The target, a phosphotyrosine protein phosphatase from bacteria (the sequence may be a single domain of it), posed a mixed chemical problem. Its site exposed a nonpolar helical patch, Pro12, Ala15, Trp16 and Ala19, with further nonpolar surface at Pro22, Val36 and Met86. Set among these were polar Asn7 and Gln20, basic Arg8 and Arg102, and acidic Glu84 and Glu95. A binder therefore had to cover greasy surface without leaving the polar groups around it unsatisfied.

The binder was an antibody Fv. Residues are numbered sequentially along each chain shown, not by an antibody scheme. Structures and binding changes alike were computed; none was checked by experiment.

Target sequence: MFVCSHNRARSPTAAWVFAQLPDTETKSAGLSEYAVNRLTPELIAWAEVVFVMERAQKSKLIKLFGTMAAGKRIVVLGVRDEYECMDPGLISLLEAKSAPWRPPPRTA

Starting design: VH: QVQLQQSGPGLVKPSQTLSLTCTVAGGSVSSGNYYWSWIRQPAGKGLEWIGRILNPGTTNYNPSLKSRVTISVDTSKNQFSLRLSSVTAEDTAVYYCARSPALKGRVPNGMDVWGKGTTVTVSS VL: AIRMTQSPSSLSASVGDRVTITCQASQDIHMPLNWYQQKPGKAPKLLIYVAKNLQTGVPSRFSGSGFGTDFTFTISSLQPEDIATYYCQQVFPLPFTFGQGTKLEIK

The predicted pose of the binder on its target:
């Protein structure tokens, strides 16, 4: 599960990058009320790992979803909001930042 | 520079297995830099994505064809292949092989090189 | 699977006309959408990738735009060699799916 604020650039691009791996299912959402796809309790429950782009998003996710977010593995990728969706620079950055977390050939 | 050269029979009997091969010229099928794809087009109709392969452990198939499709690579011949089992008249189409860049950061997934197509007729 | 619906299915236009073709996804795909041109008896040719980026060697009269579910392909000034069928393709999520095509003819 990939999460950013508005679900317009960082989280959808990250979901696309990871969906290129075998046996890996990805989804993306945003924390803002204006997000294209707003994060829900169902999406959190579905995810084995939740990736956020910035530390502030981790804090907001925990504040909004409390017990649901407690005990979930939440990882901060450290990707700033300075790219358009599917920007080649963003794709390259997400590949590099996500490499240690890429699962083996199994569904995520 | 890179070219995809298609080969395989143009006529297949119902219930048999369709087998097509695509030879990569001017590149390597095993570089890990490209997905190798199969697409088909029934006469006068649209395009259908069949599936793709990056390497032997990494394949994706269209669920509409799921149990009937196998895509494989032969690195010694620099080829990738399509097997479609239990064919019917509905499998009559032009079959294309194509490549798309795998993730190397800056290159989006477009099918940038295509074979010229193989017309396959399923008929008694 | 995501259904891609193109409009119109066929189109006649004069040389020099502005041509617009639309593609609608059955659910939000954000941006990874490609446009292909296919001439009779030939393989498809990639024109546009990621909604708006021209493939190398493609004339600047071709353009694309869109985000989410609604995408637009435009030929700013139709040329005789642009007679073809045009397909959109979404490339996220799997399986990849094409629109049904838009046949473009000169009137």
């Amino acid at each position: 599960m990939f999460v950013c604020s508005h679900n317009r650039a960082r989280s959808p691009t990250a979901a696309w990058v990871f969906a290129q791996l075998p046996d890996t299912e990805t989804k993306s959402a945003g924390l803002s009320e204006y997000a294209v796809n707003r994060l829900t309790p169902e999406l959190i429950a579905w995810a084995e790992v939740v990736f956020v782009m910035e530390r502030a998003q981790k804090s907001k996710l925990i504040k909004l979803f409390g017990t649901m977010a407690a005990g979930k593995r939440i990882v901060v990728l450290g990707v700033r909001d300075e790219y358009e969706c599917m920007d080649p620079g963003l794709i390259s950055l997400l590949e590099a930042k996500s490499a240690p977390w890429r699962p083996p050939p199994r569904t995520a | 520079q890179v070219q995809l050269q298609q080969s395989g029979p143009g006529l297949v009997k119902p219930s048999q297995t369709l087998s097509l091969t695509c030879t990569v010229a001017g590149g390597s099928v095993s570089s890990g830099n490209y997905y190798w794809s199969w697409i088909r087009q029934p006469a006068g109709k649209g395009l259908e994505w069949i599936g793709r392969i990056l390497n032997p452990g990494t394949t994706n198939y269209n669920p509409s064809l799921k149990s009937r499709v196998t895509i494989s690579v032969d690195t010694s011949k620099n080829q990738f292949s399509l097997r479609l089992s239990s064919v019917t008249a509905e499998d009559t189409a032009v079959y294309y092989c194509a490549r798309s860049p795998a993730l190397k950061g800056r290159v989006p997934n477009g099918m940038d090189v295509w074979g010229k197509g193989t017309t396959v007729t399923v008929s008694s | 699977a995501i259904r891609m619906t193109q409009s119109p299915s066929s189109l006649s236009a004069s040389v020099g006309d502005r041509v617009t073709i639309t593609c609608q996804a059955s659910q939000d795909i954000h941006m990874p959408l490609n446009w292909y041109q296919q001439k009779p008896g030939k393989a498809p040719k990639l024109l546009i990738y990621v909604a708006k980026n021209l493939q190398t060697g493609v004339p600047s009269r071709f353009s694309g735009s869109g985000f989410g579910t609604d995408f637009t392909f435009t030929i700013s000034s139709l040329q005789p060699e642009d007679i073809a069928t045009y397909y959109c393709q979404q490339v996220f999520p799997l399986p990849f799916t094409f629109g049904q095509g838009t046949k473009l003819e000169i009137k």

In the starting model, the first light-chain loop reached Asn7 and Pro12 through His30, light-chain Phe92 covered Ala15, Trp16 and Ala19, and the heavy chain addressed Gln20, Pro22 and Glu95. Each variant below was compared with the reference, meaning the best-ranked design at that point.

### Heavy-chain T58Y with light-chain H30W

For the variant carrying T58Y in the second heavy-chain loop and H30W in the first light-chain loop, binding was expected to be stronger than the starting design's. Thr58 had only rested against target Pro22. Tyr58 also touched Leu21 and hydrogen-bonded to the backbone of Ala19, Gln20 and Leu21. Trp30 kept the hydrogen bonds of His30 to Asn7 and its contact with Pro12, and added Val36 and Asn37. Larger aromatic side chains probably covered more of the surface, though the two effects were not separated. Both mutations entered the reference.

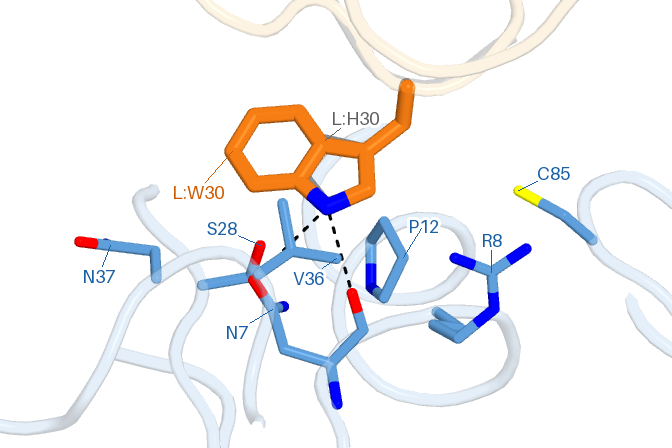
Light-chain H30W, with the old side chain in gray, the new one in orange, and target residues including Asn7, Pro12, Val36 and Asn37 in blue. In every panel, a dashed line is a polar contact in that particular model; the description keeps to bonds found in a majority of the models.

### Light-chain D28I with light-chain W30S

With D28I and W30S together in the first light-chain loop, the interface with the target was predicted to bind far worse. Asp28 had touched Val36, while Trp30 had held Asn7, Pro12, Val36 and Asn37. Neither replacement could be placed reliably in the model, so its contacts could not be read. Serine is much smaller than tryptophan and probably could not cover the same surface, but this pair alone did not show which mutation did the harm. The reference was unchanged.

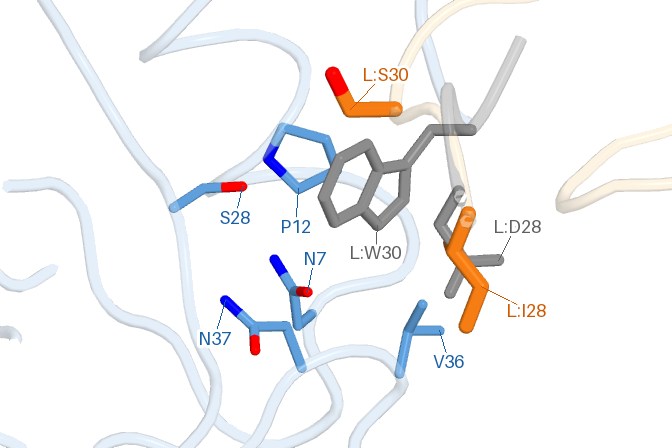
Light-chain W30S and D28I, laid onto the earlier design's pose, near target Asn7, Pro12, Val36 and Asn37.

### Heavy-chain P56Y with light-chain W30L

P56Y in the second heavy-chain loop, combined with W30L in the light chain, was expected to lower affinity for the target by a large margin. Pro56 had made only marginal contact with target Arg106, whereas Trp30 was bound to Asn7 and lay over Pro12, Val36 and Asn37. No dependable placement was obtained for either new side chain. Leucine is nonpolar but cannot form a side-chain hydrogen bond, which may have cost the contact with Asn7. The contribution of P56Y remained unknown, and neither mutation was kept.

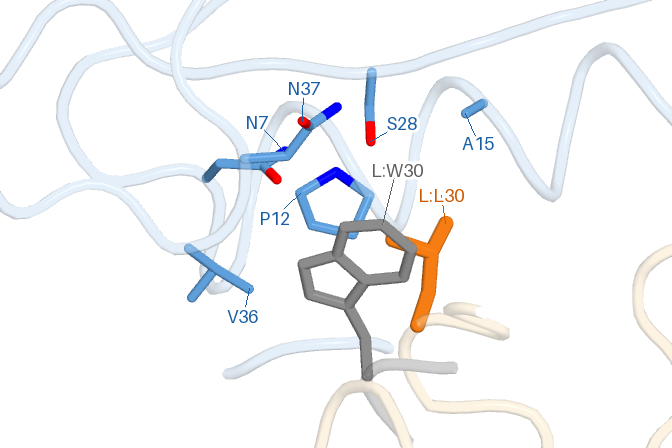
Light-chain W30L, with target Asn7, Pro12, Val36 and Asn37 among the residues drawn.

### Heavy-chain Y58S

The Y58S variant, set against the reference, was predicted to be a much weaker binder of the target. Tyr58 had hydrogen-bonded to the backbone of Ala19, Gln20 and Leu21 while lying against Leu21 and Pro22. Ser58 had no trustworthy position in the model. Serine can still hydrogen-bond, so the loss of tyrosine's size and aromatic surface was the likelier reason. As the only mutation, Y58S accounted for the whole predicted loss. Tyr58 stayed.

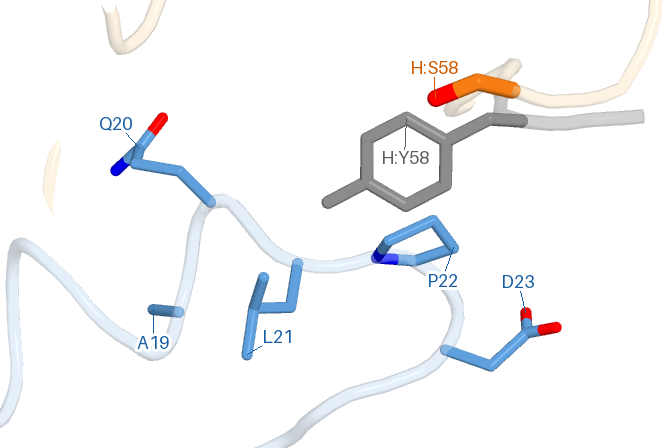
Heavy-chain Y58S beside target Ala19, Gln20, Leu21 and Pro22.

### Light-chain D28I

Benchmarked against the reference, the D28I variant was predicted to rank higher for binding. Both Asp28 and Ile28 contacted target Val36, so the contact list did not change. Isoleucine, being nonpolar, probably suited valine better than a charged aspartate did. Since D28I was favorable alone, the large loss predicted earlier for D28I with W30S pointed to W30S. D28I joined the reference.

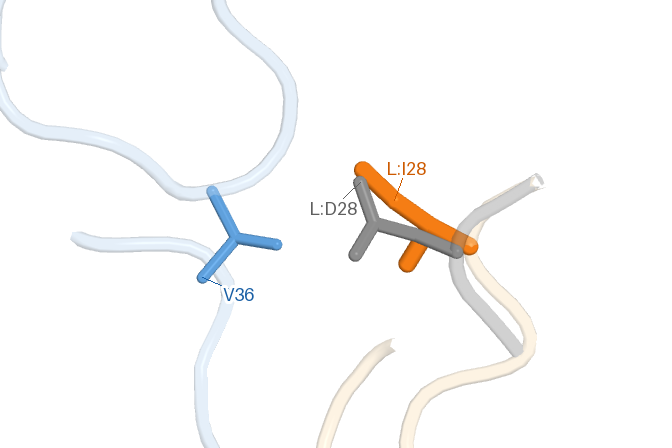
Light-chain D28I facing target Val36.

### Heavy-chain V107G with light-chain V91H

For the variant with V107G in the third heavy-chain loop and V91H in the third light-chain loop, binding was expected to be stronger than the reference's. Val107 had no lasting contact with the target, and Gly107 only grazed Trp16 and Ile91. Residue 91 of the light chain stayed at the margin of Trp16 in both forms. The clearer changes were elsewhere: heavy-chain Tyr35 gained a hydrogen bond to Gln20, and Tyr58 gained bonds to the backbone of Ala19 and Gln20, while light-chain Met31 lost Met86. The local contacts did not explain the gain or divide it between the mutations. Both were carried forward.

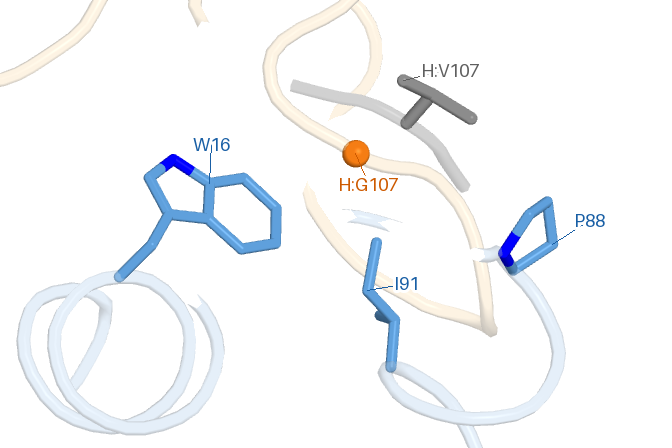
Heavy-chain V107G near target Trp16, Pro88 and Ile91.

### Heavy-chain Y35H with light-chain F92S

With Y35H in the first heavy-chain loop and F92S in the third light-chain loop, the interface was predicted to bind far worse. His35 lost the hydrogen bond that Tyr35 had made to Gln20. Phe92 had covered Ala15, Trp16 and Ala19; Ser92 kept only Trp16. Replacing an aromatic side chain with a small polar one probably exposed part of the nonpolar patch, but the shares of the two mutations were not resolved. New hydrogen bonds to target Arg106 and Pro104 did not offset the loss. The reference stood.

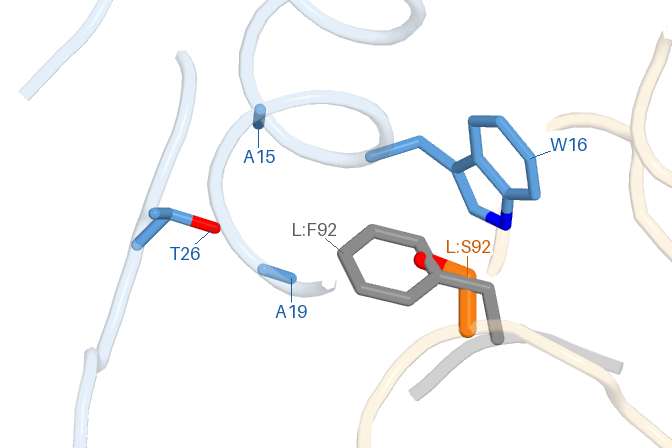
Light-chain F92S over target Ala15, Trp16 and Ala19.

### Heavy-chain K104T

K104T, in the third heavy-chain loop, was expected to lower affinity for the target substantially. The backbone of Lys104 had hydrogen-bonded to Glu95; Thr104 retained only a slight contact there. Tyr35 also lost its bond to Gln20, and Tyr58 its bonds to the backbone of Ala19 and Gln20. Losing lysine's positive charge near an acidic residue may have contributed. New contacts by light-chain Trp30 and Met31 did not compensate, and Lys104 was retained.

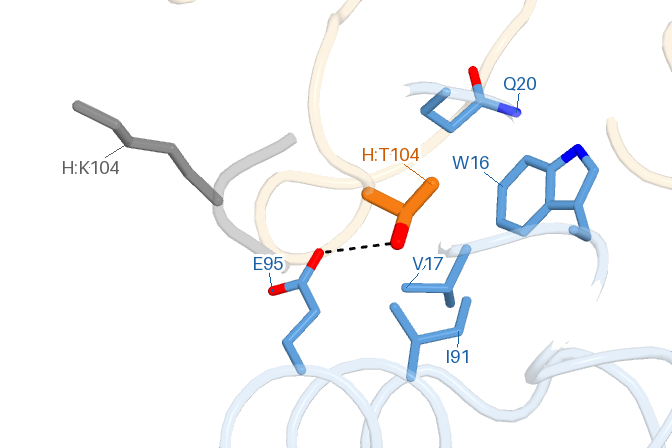
Heavy-chain K104T, with the old binder laid onto the new pose, near target Glu95, Gln20 and Trp16.

### Heavy-chain Y58E with light-chain F92K

The variant combining Y58E and F92K, set against the reference, was predicted to be a far weaker binder of the target. Tyr58 had bonded to the backbone of Ala19 and Gln20 and covered Leu21 and Pro22; Phe92 had covered Ala15, Trp16 and Ala19. Neither charged replacement was positioned with confidence. Charged side chains are poorly suited to nonpolar surface, a plausible reason at both positions, though the pair did not separate them. Neither was adopted.

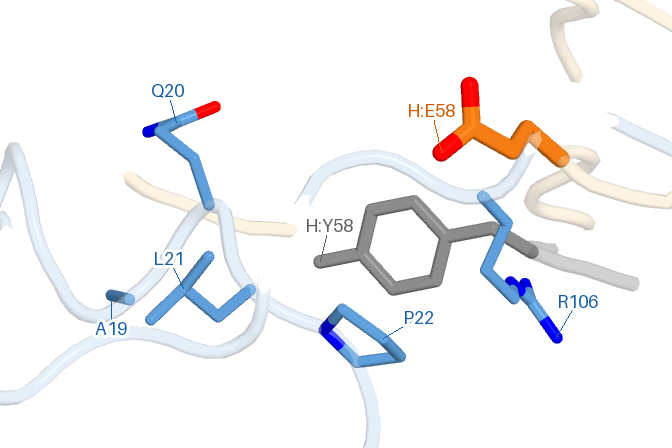
Heavy-chain Y58E with target Ala19, Gln20, Leu21 and Pro22.

### Heavy-chain R106F with heavy-chain G107A

Benchmarked against the reference, the variant with R106F and G107A, adjacent in the third heavy-chain loop, was predicted to rank lower for binding. Arg106 and Gly107 had each made slight contact with Trp16 and Ile91. Phe106 instead lay against Pro88, and Ala107 had no stable contact. Light-chain Met31 and Pro32 gained contacts with Met86 and Trp16, but Tyr35 and Tyr58 lost their hydrogen bonds to Gln20 and Ala19. Those losses may have outweighed the new nonpolar contact. The reference kept Arg106 and Gly107.

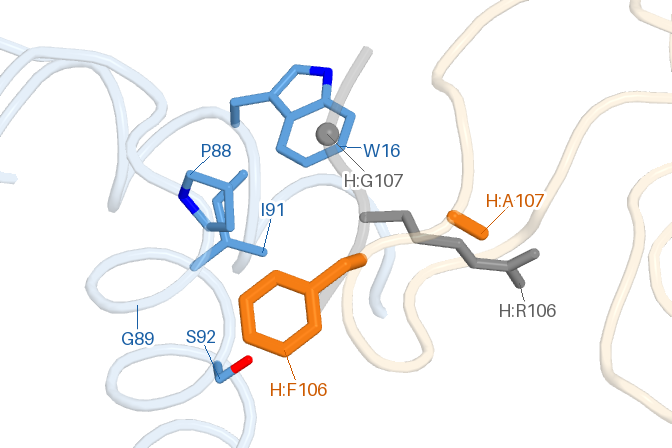
Heavy-chain R106F and G107A near target Trp16, Pro88 and Ile91.

### Heavy-chain G107D with light-chain F92W

For the variant with G107D and F92W, binding was expected to be far weaker than the reference's. Trp92 touched the same residues as Phe92 had: Ala15, Trp16 and Ala19. Asp107 exchanged slight contact with Trp16 and Ile91 for slight contact with Pro88. Tyr35 lost its bond to Gln20 and Tyr58 its bond to Ala19, while heavy-chain Pro108 gained Ile91. A charged aspartate may have fitted this nonpolar surroundings poorly, but the bulkier tryptophan could not be excluded as the cause. Neither mutation was kept.

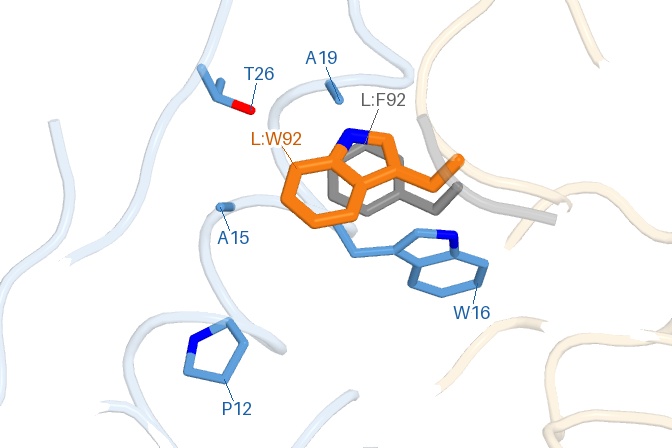
Light-chain F92W against target Ala15, Trp16 and Ala19.

### Heavy-chain K104R with light-chain V50L

With K104R and V50L, the latter in the second light-chain loop, the interface was predicted to bind worse. Arg104 kept the positive charge but not the backbone hydrogen bond to Glu95. Leu50 still lay against Met86, as Val50 had. Tyr58 lost its bond to Ala19, and Pro108 its contact with Met86. The missing hydrogen bonds were a likely contributor, suggesting that charge at position 104 was not sufficient, although V50L was not tested alone. The reference was unchanged.

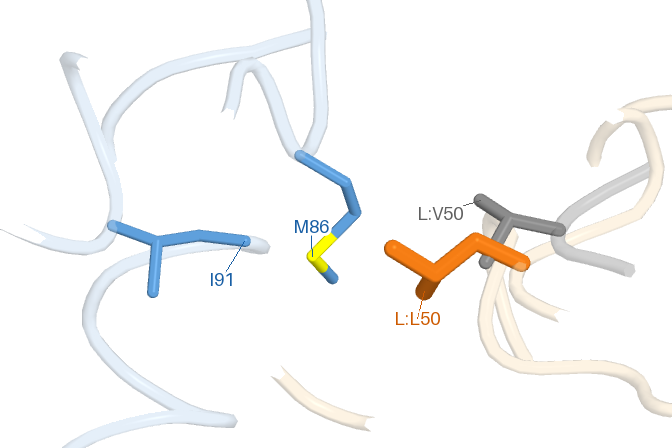
Light-chain V50L near target Met86 and Ile91.

### Heavy-chain R106I

R106I was expected to lower affinity for the target. Arg106 had only light contact with Trp16 and Ile91, and Ile106 had none that lasted, so the position itself explained little. Farther away, Tyr58 lost its hydrogen bonds to Ala19 and Gln20 and its packing against Gln20. How the mutation led to that loss was not evident from the contacts. Arg106 was retained.

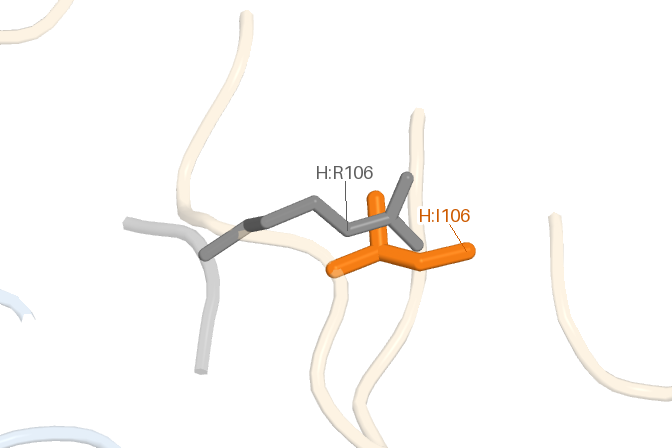
Heavy-chain R106I, with no target residue close enough to be drawn.

### Heavy-chain L103R

The L103R variant, set against the reference, was predicted to be a weaker binder of the target. Leu103, in the third heavy-chain loop, had lain against Gln20 and Glu95. Arg103 kept only a faint contact with Glu95, despite their opposite charges. The likely cost was the close contact leucine had provided. Leu103 stayed in the reference.

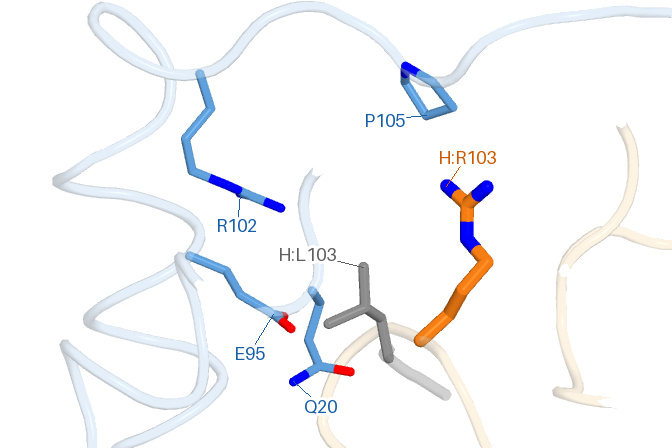
Heavy-chain L103R near target Gln20, Glu95 and Arg102.

### Heavy-chain Y58K with light-chain W30Y

Benchmarked against the reference, the variant with Y58K and W30Y was predicted to rank far lower for binding. Lys58 kept a hydrogen bond to the backbone of Gln20 but lost Ala19, Leu21 and Pro22. Tyr30 still touched Asn7, Pro12 and Val36, with one fewer hydrogen bond to Asn7. Lysine lacks tyrosine's aromatic surface, a probable part of the loss, but the two mutations were not isolated. Neither was carried forward.

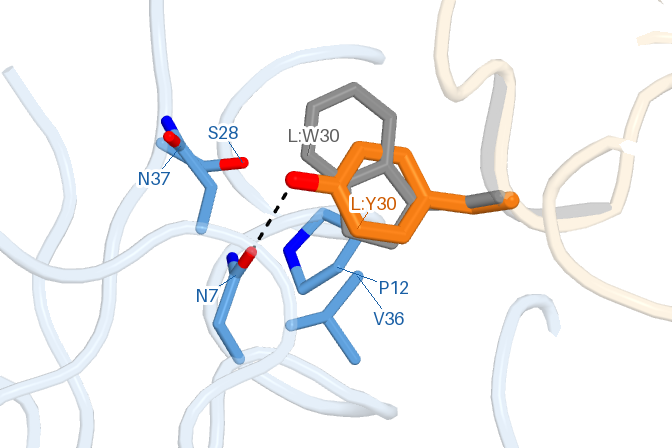
Light-chain W30Y among target Asn7, Pro12 and Val36.

### Heavy-chain Y35I with heavy-chain K104L

For the variant with Y35I and K104L, binding was expected to be weaker than the reference's. Leu104 kept the backbone hydrogen bond to Glu95 and even added side-chain contact. Ile35, which has no side-chain group for hydrogen bonding, lost the bond to Gln20. Tyr58 lost its bonds to Ala19 and Gln20 as well. These losses may have mattered more than the gain at Glu95, though the pair left the balance open. The reference was not replaced.

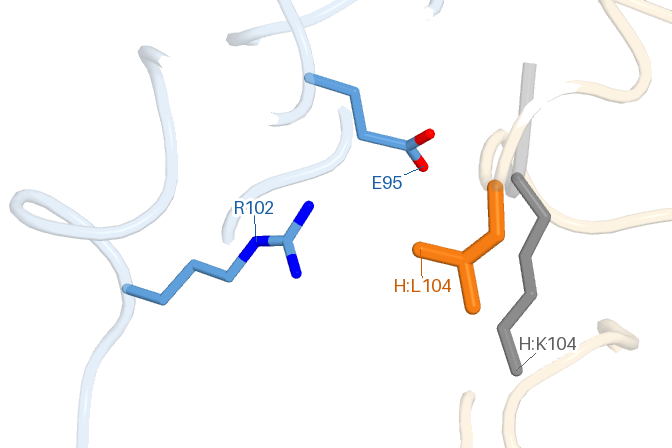
Heavy-chain K104L near target Glu95 and Arg102.

### Overall best design

The best-ranked design was the reference established by V107G with V91H. It carried heavy-chain T58Y and V107G and light-chain D28I, H30W and V91H. It was predicted to bind far better than the starting design, with moderate confidence in the modelled interface.

Final design: VH: QVQLQQSGPGLVKPSQTLSLTCTVAGGSVSSGNYYWSWIRQPAGKGLEWIGRILNPGYTNYNPSLKSRVTISVDTSKNQFSLRLSSVTAEDTAVYYCARSPALKGRGPNGMDVWGKGTTVTVSS VL: AIRMTQSPSSLSASVGDRVTITCQASQIIWMPLNWYQQKPGKAPKLLIYVAKNLQTGVPSRFSGSGFGTDFTFTISSLQPEDIATYYCQQHFPLPFTFGQGTKLEIK

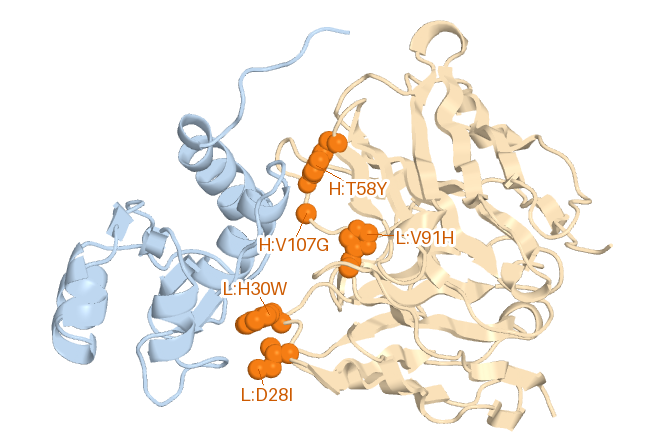
The whole final complex, with the target in pale blue, the binder in pale orange, and side chains that differ from the start as orange spheres.

### What the site favored

The predictions favored a large aromatic side chain at heavy-chain 58 that could also hydrogen-bond. Tyrosine met the backbone of Ala19 and Gln20 and covered Leu21 and Pro22. Serine alone brought a large predicted loss; glutamate and lysine also fared badly, but only in pairs.

At light-chain 30, tryptophan was favored for joining hydrogen bonds to Asn7 with contact on Pro12 and Val36. The evidence against serine was fairly direct, while leucine and tyrosine were tested only with other mutations. Beside it, nonpolar isoleucine at position 28 was preferred to aspartate against Val36. Phenylalanine at light-chain 92 suited the patch of Ala15, Trp16 and Ala19; serine, lysine and tryptophan each appeared in a much weaker variant, always with a partner.

In the third heavy-chain loop, the predictions favored keeping Leu103, Lys104 and Arg106, since L103R, K104T and R106I each lost alone. At 104, the backbone hydrogen bond to Glu95 appeared useful but not sufficient. Glycine at 107 was favored only in combination with V91H, and alanine and aspartate there were not isolated. Tyrosine at heavy-chain 35 looked worth keeping for its bond to Gln20, again on paired evidence.

The changes to avoid, on these predictions, were small or charged replacements for the aromatic contacts, and mutations in the third heavy-chain loop that cost Tyr58 its hydrogen bonds, a loss that accompanied several weaker variants.